The first helix of UPF0102 protein SAMN05216495_10967, from Acidaminococcus, presents a tryptophan, the largest of the amino acids.

# Fitting a minibinder to a UPF0102 protein

That tryptophan belongs to a site made of a helix face and a strand edge, which a 67-residue minibinder meets with a helix and a strand of its own.

Target sequence: MVHQRRRFGNWGEDAAVRYLKTRGYEILDRNYRSSWGEIDIIARQRDVLAFVEVKTRHSLKFGRPAAAVTREKQIRLRKTAWCYLRENQVFRYRSRFDIIEILDLYGKISLNHLKNCF

Starting binder: DDDGDDTVEFTIEAPKNRRIIARVDPLLSPYSIRVAVELLKLYSAHKGLPYLVIVDGLPYPEYLASQ

A model of the two together, with the target as the first chain:
């Protein structure tokens, strides 16, 4: 059960999970941590193992959310994914790094699943 | 390329009612409309309010029957 003090940001991650399940993915883990960082969602569909970063926004400020995963963050995500692969011995799957972008503008909601982003 | 990317949109009316009402674009594929409905169900559970989905001016069950 999620702690009652959570903000609306967690709705975005829950929405990403529901979207992935509806698209046929199996959710293997959420908020997986390593000494290098954290991966929001780890999901599998057929021979693909997707490591997913979820981005939520509540405004249309310049600098679109999809561009917000810096190279530094990408490196941390790759190292964390390697930890997951080793711990679970799932090297046979093709690794893919995705972004799910959720924009919520006062009830106008848009979800974009950007596959193989980095 | 971008053929694998996916987009789903819907609009929730202002929450002044006892019910969450969401309008989903009827030009989306049937599959994308289903995804939008699933996301709305989650939003409804999060808010603790019942929901109604409108597609092409019809409640979703009636919309499906009209297709």
């Amino acid at each position: 059960m999620v702690h009652q003090r959570r903000r609306f940001g967690n709705w975005g991650e829950d929405a990403a999970v529901r979207y992935l399940k509806t698209r046929g993915y199996e959710i293997l883990d959420r908020n997986y941590r390593s000494s290098w960082g954290e991966i929001d969602i780890i999901a599998r569909q057929r021979d693909v193992l997707a490591f997913v970063e979820v981005k939520t926004r509540h405004s249309l400020k310049f600098g679109r959310p999809a561009a917000a995963v810096t190279r530094e963050k990408q490196i941390r995500l790759r190292k964390t994914a390697w930890c997951y692969l080793r711990e679970n011995q799932v090297f046979r799957y093709r690794s893919r790094f995705d972004i799910i972008e959720i924009l919520d503008l006062y009830g106008k909601i848009s979800l974009n699943h950007l596959k193989n982003c980095f | 390329d971008d053929d694998g990317d996916d987009t789903v949109e819907f609009t929730i009316e202002a929450p002044k009612n006892r019910r969450i009402i969401a309008r989903v674009d009827p030009l989306l594929s049937p599959y994308s409309i289903r995804v939008a409905v699933e996301l709305l169900k989650l939003y409804s559970a999060h808010k603790g309010l019942p929901y109604l989905v409108i597609v092409d001016g019809l409640p979703y069950p009636e919309y499906l029957a009209s297709q």

All structures and binding effects here are computed rather than measured. Each design makes replacements in the template, the best binder so far.

## 1. T7S

T7S leaves predicted binding about the same. The binder's Thr7 hydrogen-bonds to the target's Asn112, while serine simply rests against it, suggesting that this bond adds little.

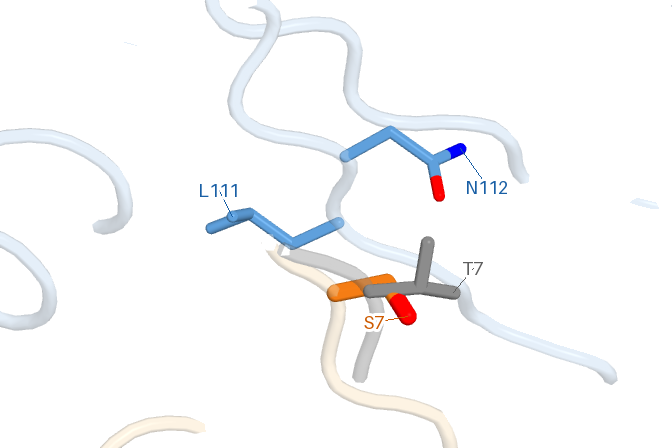
T7S beside target Leu111 and Asn112, with the old side chain gray, the new one orange and target residues blue. The close-ups each come from a single predicted structure, whose polar contacts are dashed; the text counts only contacts that most of the models share.

## 2. Y43V

The predicted effect of Y43V is neutral. Valine still touches the target's Trp11, as tyrosine does, so a smaller nonpolar group seems sufficient. The binder's Leu39 loses contact with target Arg18 at no apparent cost.

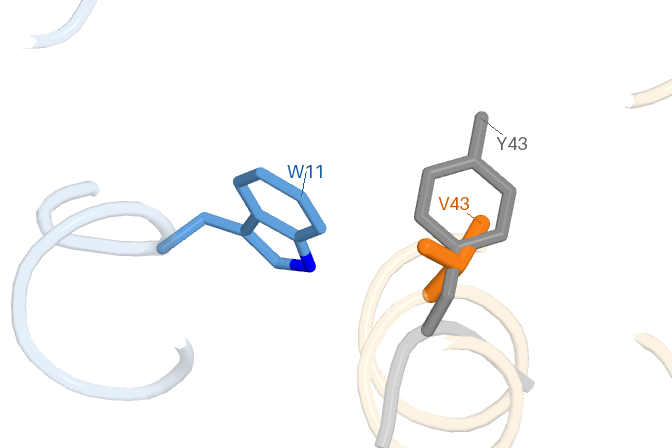
Y43V beside target Trp11.

## 3. D5E/L42Q

D5E/L42Q is expected to hurt. In the template, Asp5 touches target Leu114 and hydrogen-bonds to the Lys115 backbone, while Leu42 lies against target Asp14, Ala15 and Arg18. The variant cannot be placed reliably, and either the longer acid or the polar glutamine could be responsible.

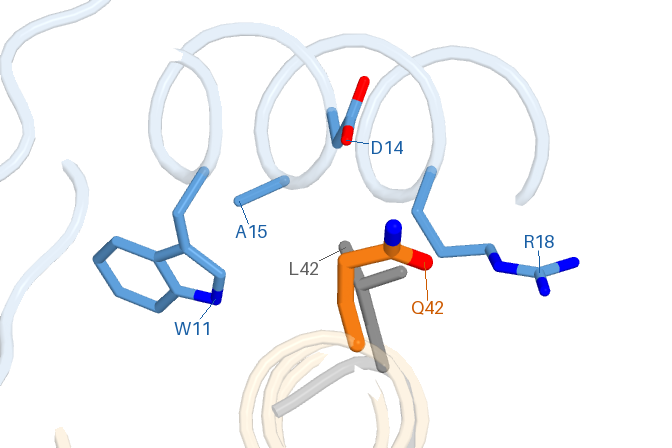
L42Q among target Trp11, Asp14, Ala15 and Arg18.

## 4. E38Y

E38Y is a poorer predicted binder. The template's Glu38 lies along the target's Arg18 and forms a salt bridge with it. Tyrosine's position is uncertain, but losing the negative charge plausibly explains the decline.

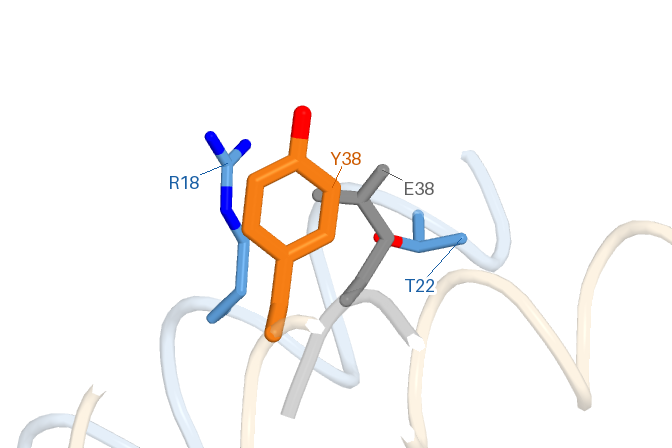
E38Y near target Arg18 and Thr22.

## 5. I12S/E38D

I12S/E38D is predicted to bind more weakly. Binder Ile12 shares a backbone hydrogen bond with target Gly107, and Glu38 pairs with target Arg18. Serine removes nonpolar bulk and aspartate shortens the acid's reach. Either could matter, and no dependable model shows their contacts.

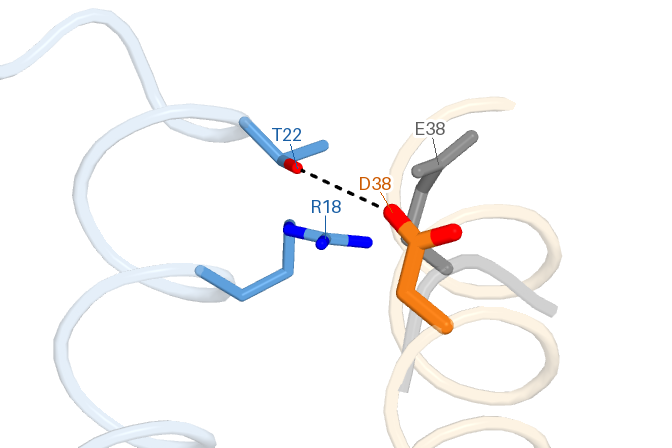
E38D near target Arg18 and Thr22.

## 6. V8N

For V8N, the predicted effect is strongly negative. The binder's Val8 pairs backbone to backbone with target Leu111, while the variant has no clear docking arrangement. Valine's branched side chain favors strands far more than asparagine does, so the replacement may unsettle this pairing.

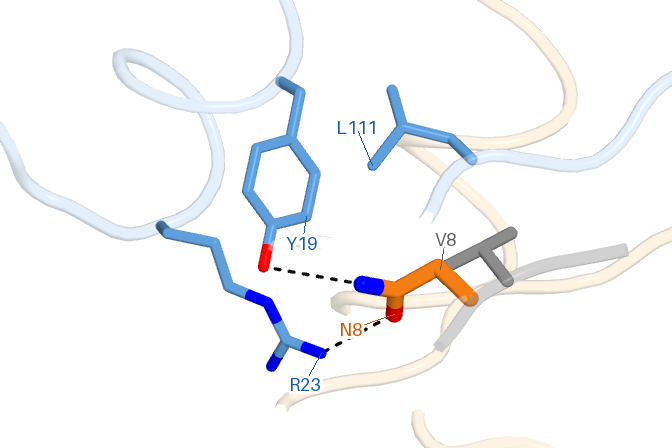
V8N with target Tyr19, Arg23 and Leu111.

## 7. Y31E

Y31E is predicted to bind more tightly and becomes the template. Tyrosine touches target Arg23 and hydrogen-bonds to the Thr22 backbone. Glutamate gives up that bond but keeps the Arg23 contact and adds a salt bridge. The binder's Ser32 also gains a hydrogen bond to Arg23, so better pairing of this positive charge probably drives the gain.

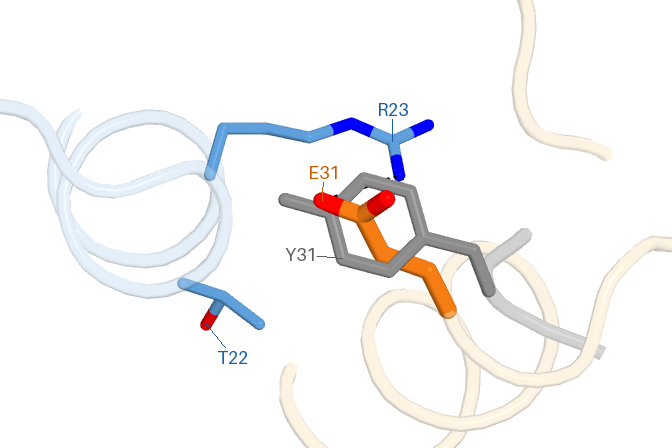
Y31E beside target Thr22 and Arg23.

## 8. L42A

L42A is expected to help, and is carried forward. Both leucine and alanine touch the target's Asp14 and Ala15, so the contacts alone do not explain the gain. A lone methyl group may let the two helices sit together more comfortably.

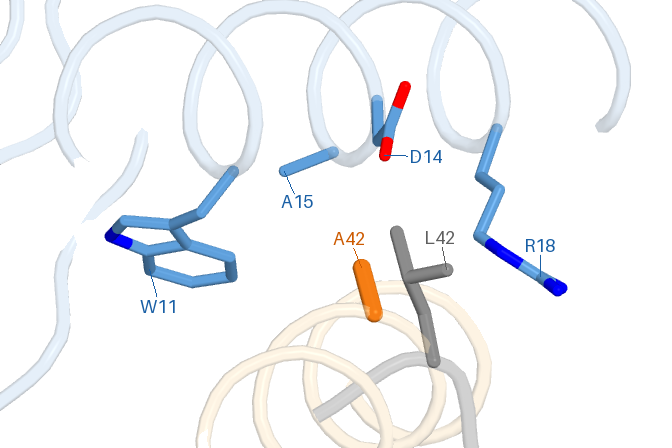
L42A among target Trp11, Asp14, Ala15 and Arg18.

## 9. F10G

F10G is a much poorer predicted binder. The template's Phe10 both nestles against target Ile109 and shares a backbone hydrogen bond with it. Glycine removes the ring and makes the strand more flexible, which may be why no reliable complex emerges.

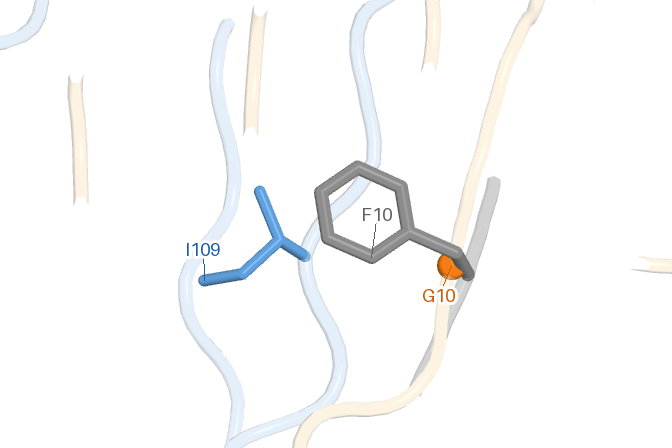
F10G beside target Ile109.

## 10. T7Y

With T7Y, predicted binding hardly changes, and the template stays. Tyrosine trades threonine's hydrogen bond to target Asn112 for packing against Ser110 and Asn112. This position appears to accept both small and large side chains.

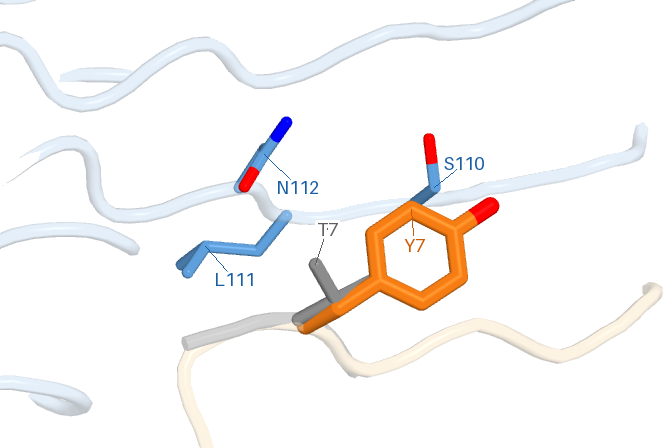
T7Y alongside target Ser110, Leu111 and Asn112.

## 11. L39V/A42W

L39V/A42W is expected to hurt badly. In the template, Leu39 touches target Ala15 and Leu111, and Ala42 touches target Asp14 and Ala15. Valine may fall short and tryptophan may crowd the helices, but the variant's placement is uncertain and the two effects cannot be separated.

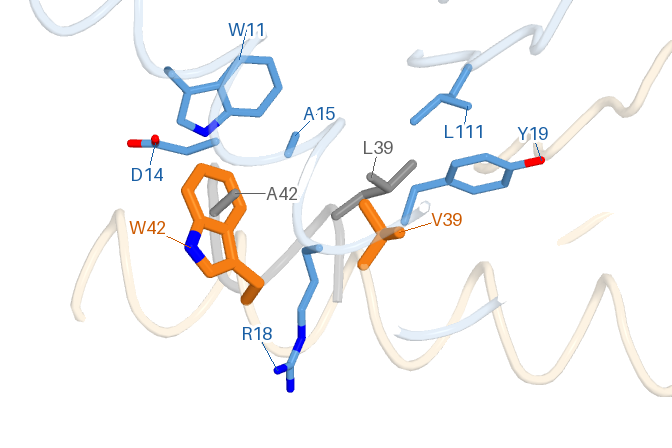
L39V/A42W with target Trp11, Asp14, Ala15, Arg18, Tyr19 and Leu111.

## 12. S32E/A42W

S32E/A42W is predicted to bind far more weakly. Binder residue 32 only grazes target Arg23 in either form. Tryptophan keeps alanine's partners and adds target Trp11 and Arg18. Elsewhere, new polar contacts form, but binder Asp6, Glu31 and Glu38 lose packing against target Tyr19, Arg23 and Arg18, respectively. The bulky ring may shift the whole binder, though A42W is never tested alone.

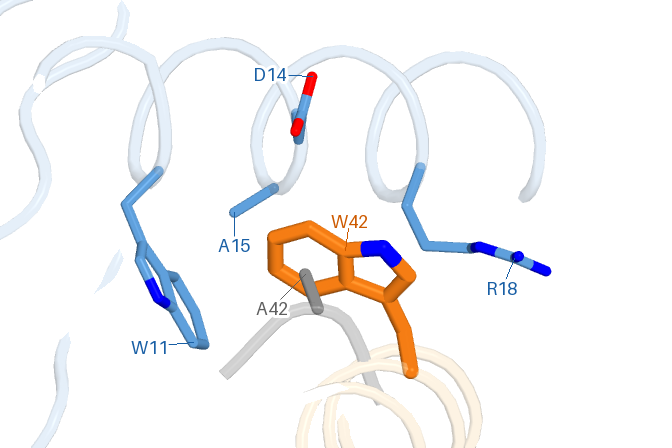
A42W among target Trp11, Asp14, Ala15 and Arg18.

## 13. I12V

I12V is a better predicted binder and takes over as the template. Valine keeps isoleucine's backbone bond to target Gly107 and its contact with Ile109, and now also packs against Gly107. Binder Tyr43 reaches Ile109 too, although Glu31 loses packing against target Arg23. The smaller side chain may allow a snugger fit at this end.

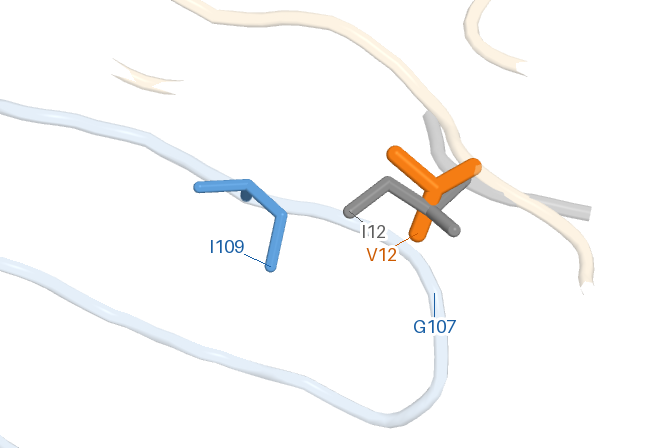
I12V beside target Gly107 and Ile109.

## 14. T11D

T11D makes little predicted difference and is set aside. Threonine only brushes target Gly107 and Lys108, whereas aspartate forms a salt bridge with Lys108. Other polar contacts appear, while binder Val12 loses its packing against Gly107. These changes may cancel, or competition with water may leave the new bridge worth little.

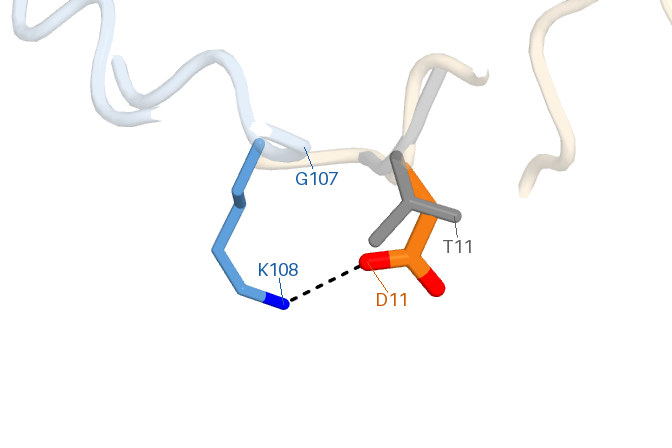
T11D beside target Gly107 and Lys108.

## 15. V35N

The predicted effect of V35N is sharply negative. Valine fits against the target's Tyr19, Thr22 and Arg23. Asparagine still touches Tyr19 and hydrogen-bonds to Thr22, but loses Arg23, and the binder's Ser32 loses its bond to that arginine too. The new hydrogen bond seems a poor exchange for nonpolar packing.

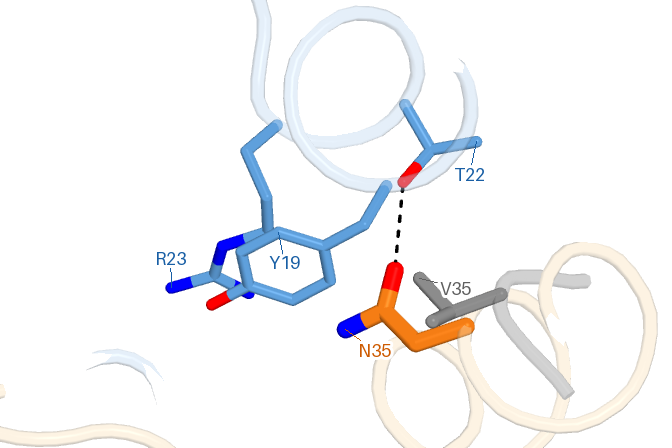
V35N against target Tyr19, Thr22 and Arg23.

## 16. T11D/L40T

T11D/L40T is predicted to bind more tightly, and both replacements are kept. Aspartate again turns a glancing contact into a salt bridge with target Lys108, which binder Val12 now touches as well. Since T11D alone is neutral, L40T appears to matter, by itself or in combination. Neither leucine nor threonine at position 40 has a steady target contact, so its role is unexplained.

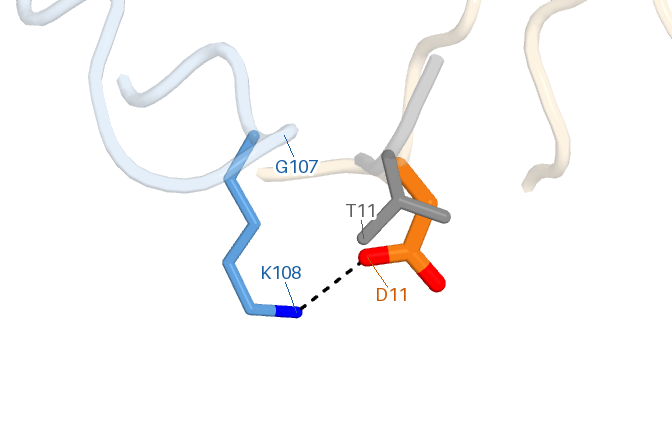
T11D near target Gly107 and Lys108.

## 17. A42D

A42D is a far poorer predicted binder. Aspartate keeps alanine's contact with target Ala15 and gains a salt bridge to Arg18, while binder Lys41 loses contact with that arginine. Fitting a charge into this close space, near the target's acidic Asp14, probably costs more than the bridge returns.

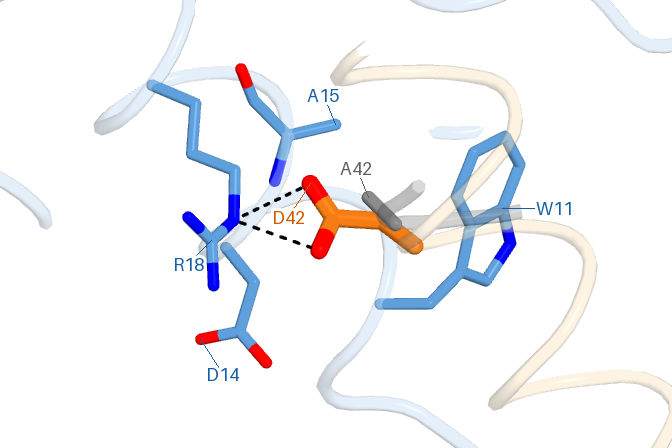
A42D among target Trp11, Asp14, Ala15 and Arg18.

## What this target wants

The best binder is design 16, which carries T11D/I12V/Y31E/L40T/L42A. It is predicted to bind far better than the start, and its interface is modelled with confidence.

Final sequence: DDDGDDTVEFDVEAPKNRRIIARVDPLLSPESIRVAVELTKAYSAHKGLPYLVIVDGLPYPEYLASQ

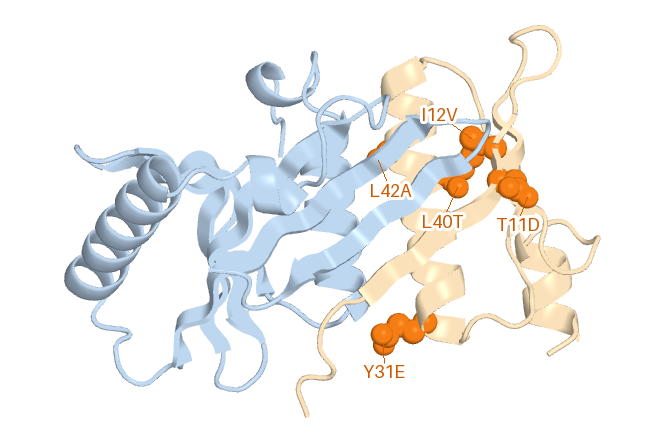
The final complex, with the target pale blue, the binder pale orange and side chains that differ from the start as orange spheres.

The predictions favor a binder strand whose positions 6, 8, 10 and 12 pair with the backbone of target His113, Leu111, Ile109 and Gly107. Strand-friendly nonpolar residues suit the last three: valine at 8 and 12, and phenylalanine at 10. Asparagine at 8 and glycine at 10 are best avoided, while positions 7 and 11 are more forgiving.

On the binder's helix, the predictions favor glutamates at 31 and 38, facing target Arg23 and Arg18, and nonpolar packing from Val35 and Leu39. Binder Tyr43 and His46 cover target Trp11, although valine also serves at 43. Position 42, opposite target Ala15, does best small and uncharged. Asparagine at 35 and aspartate at 42 both fare much worse in the predictions, even though each makes a new polar contact.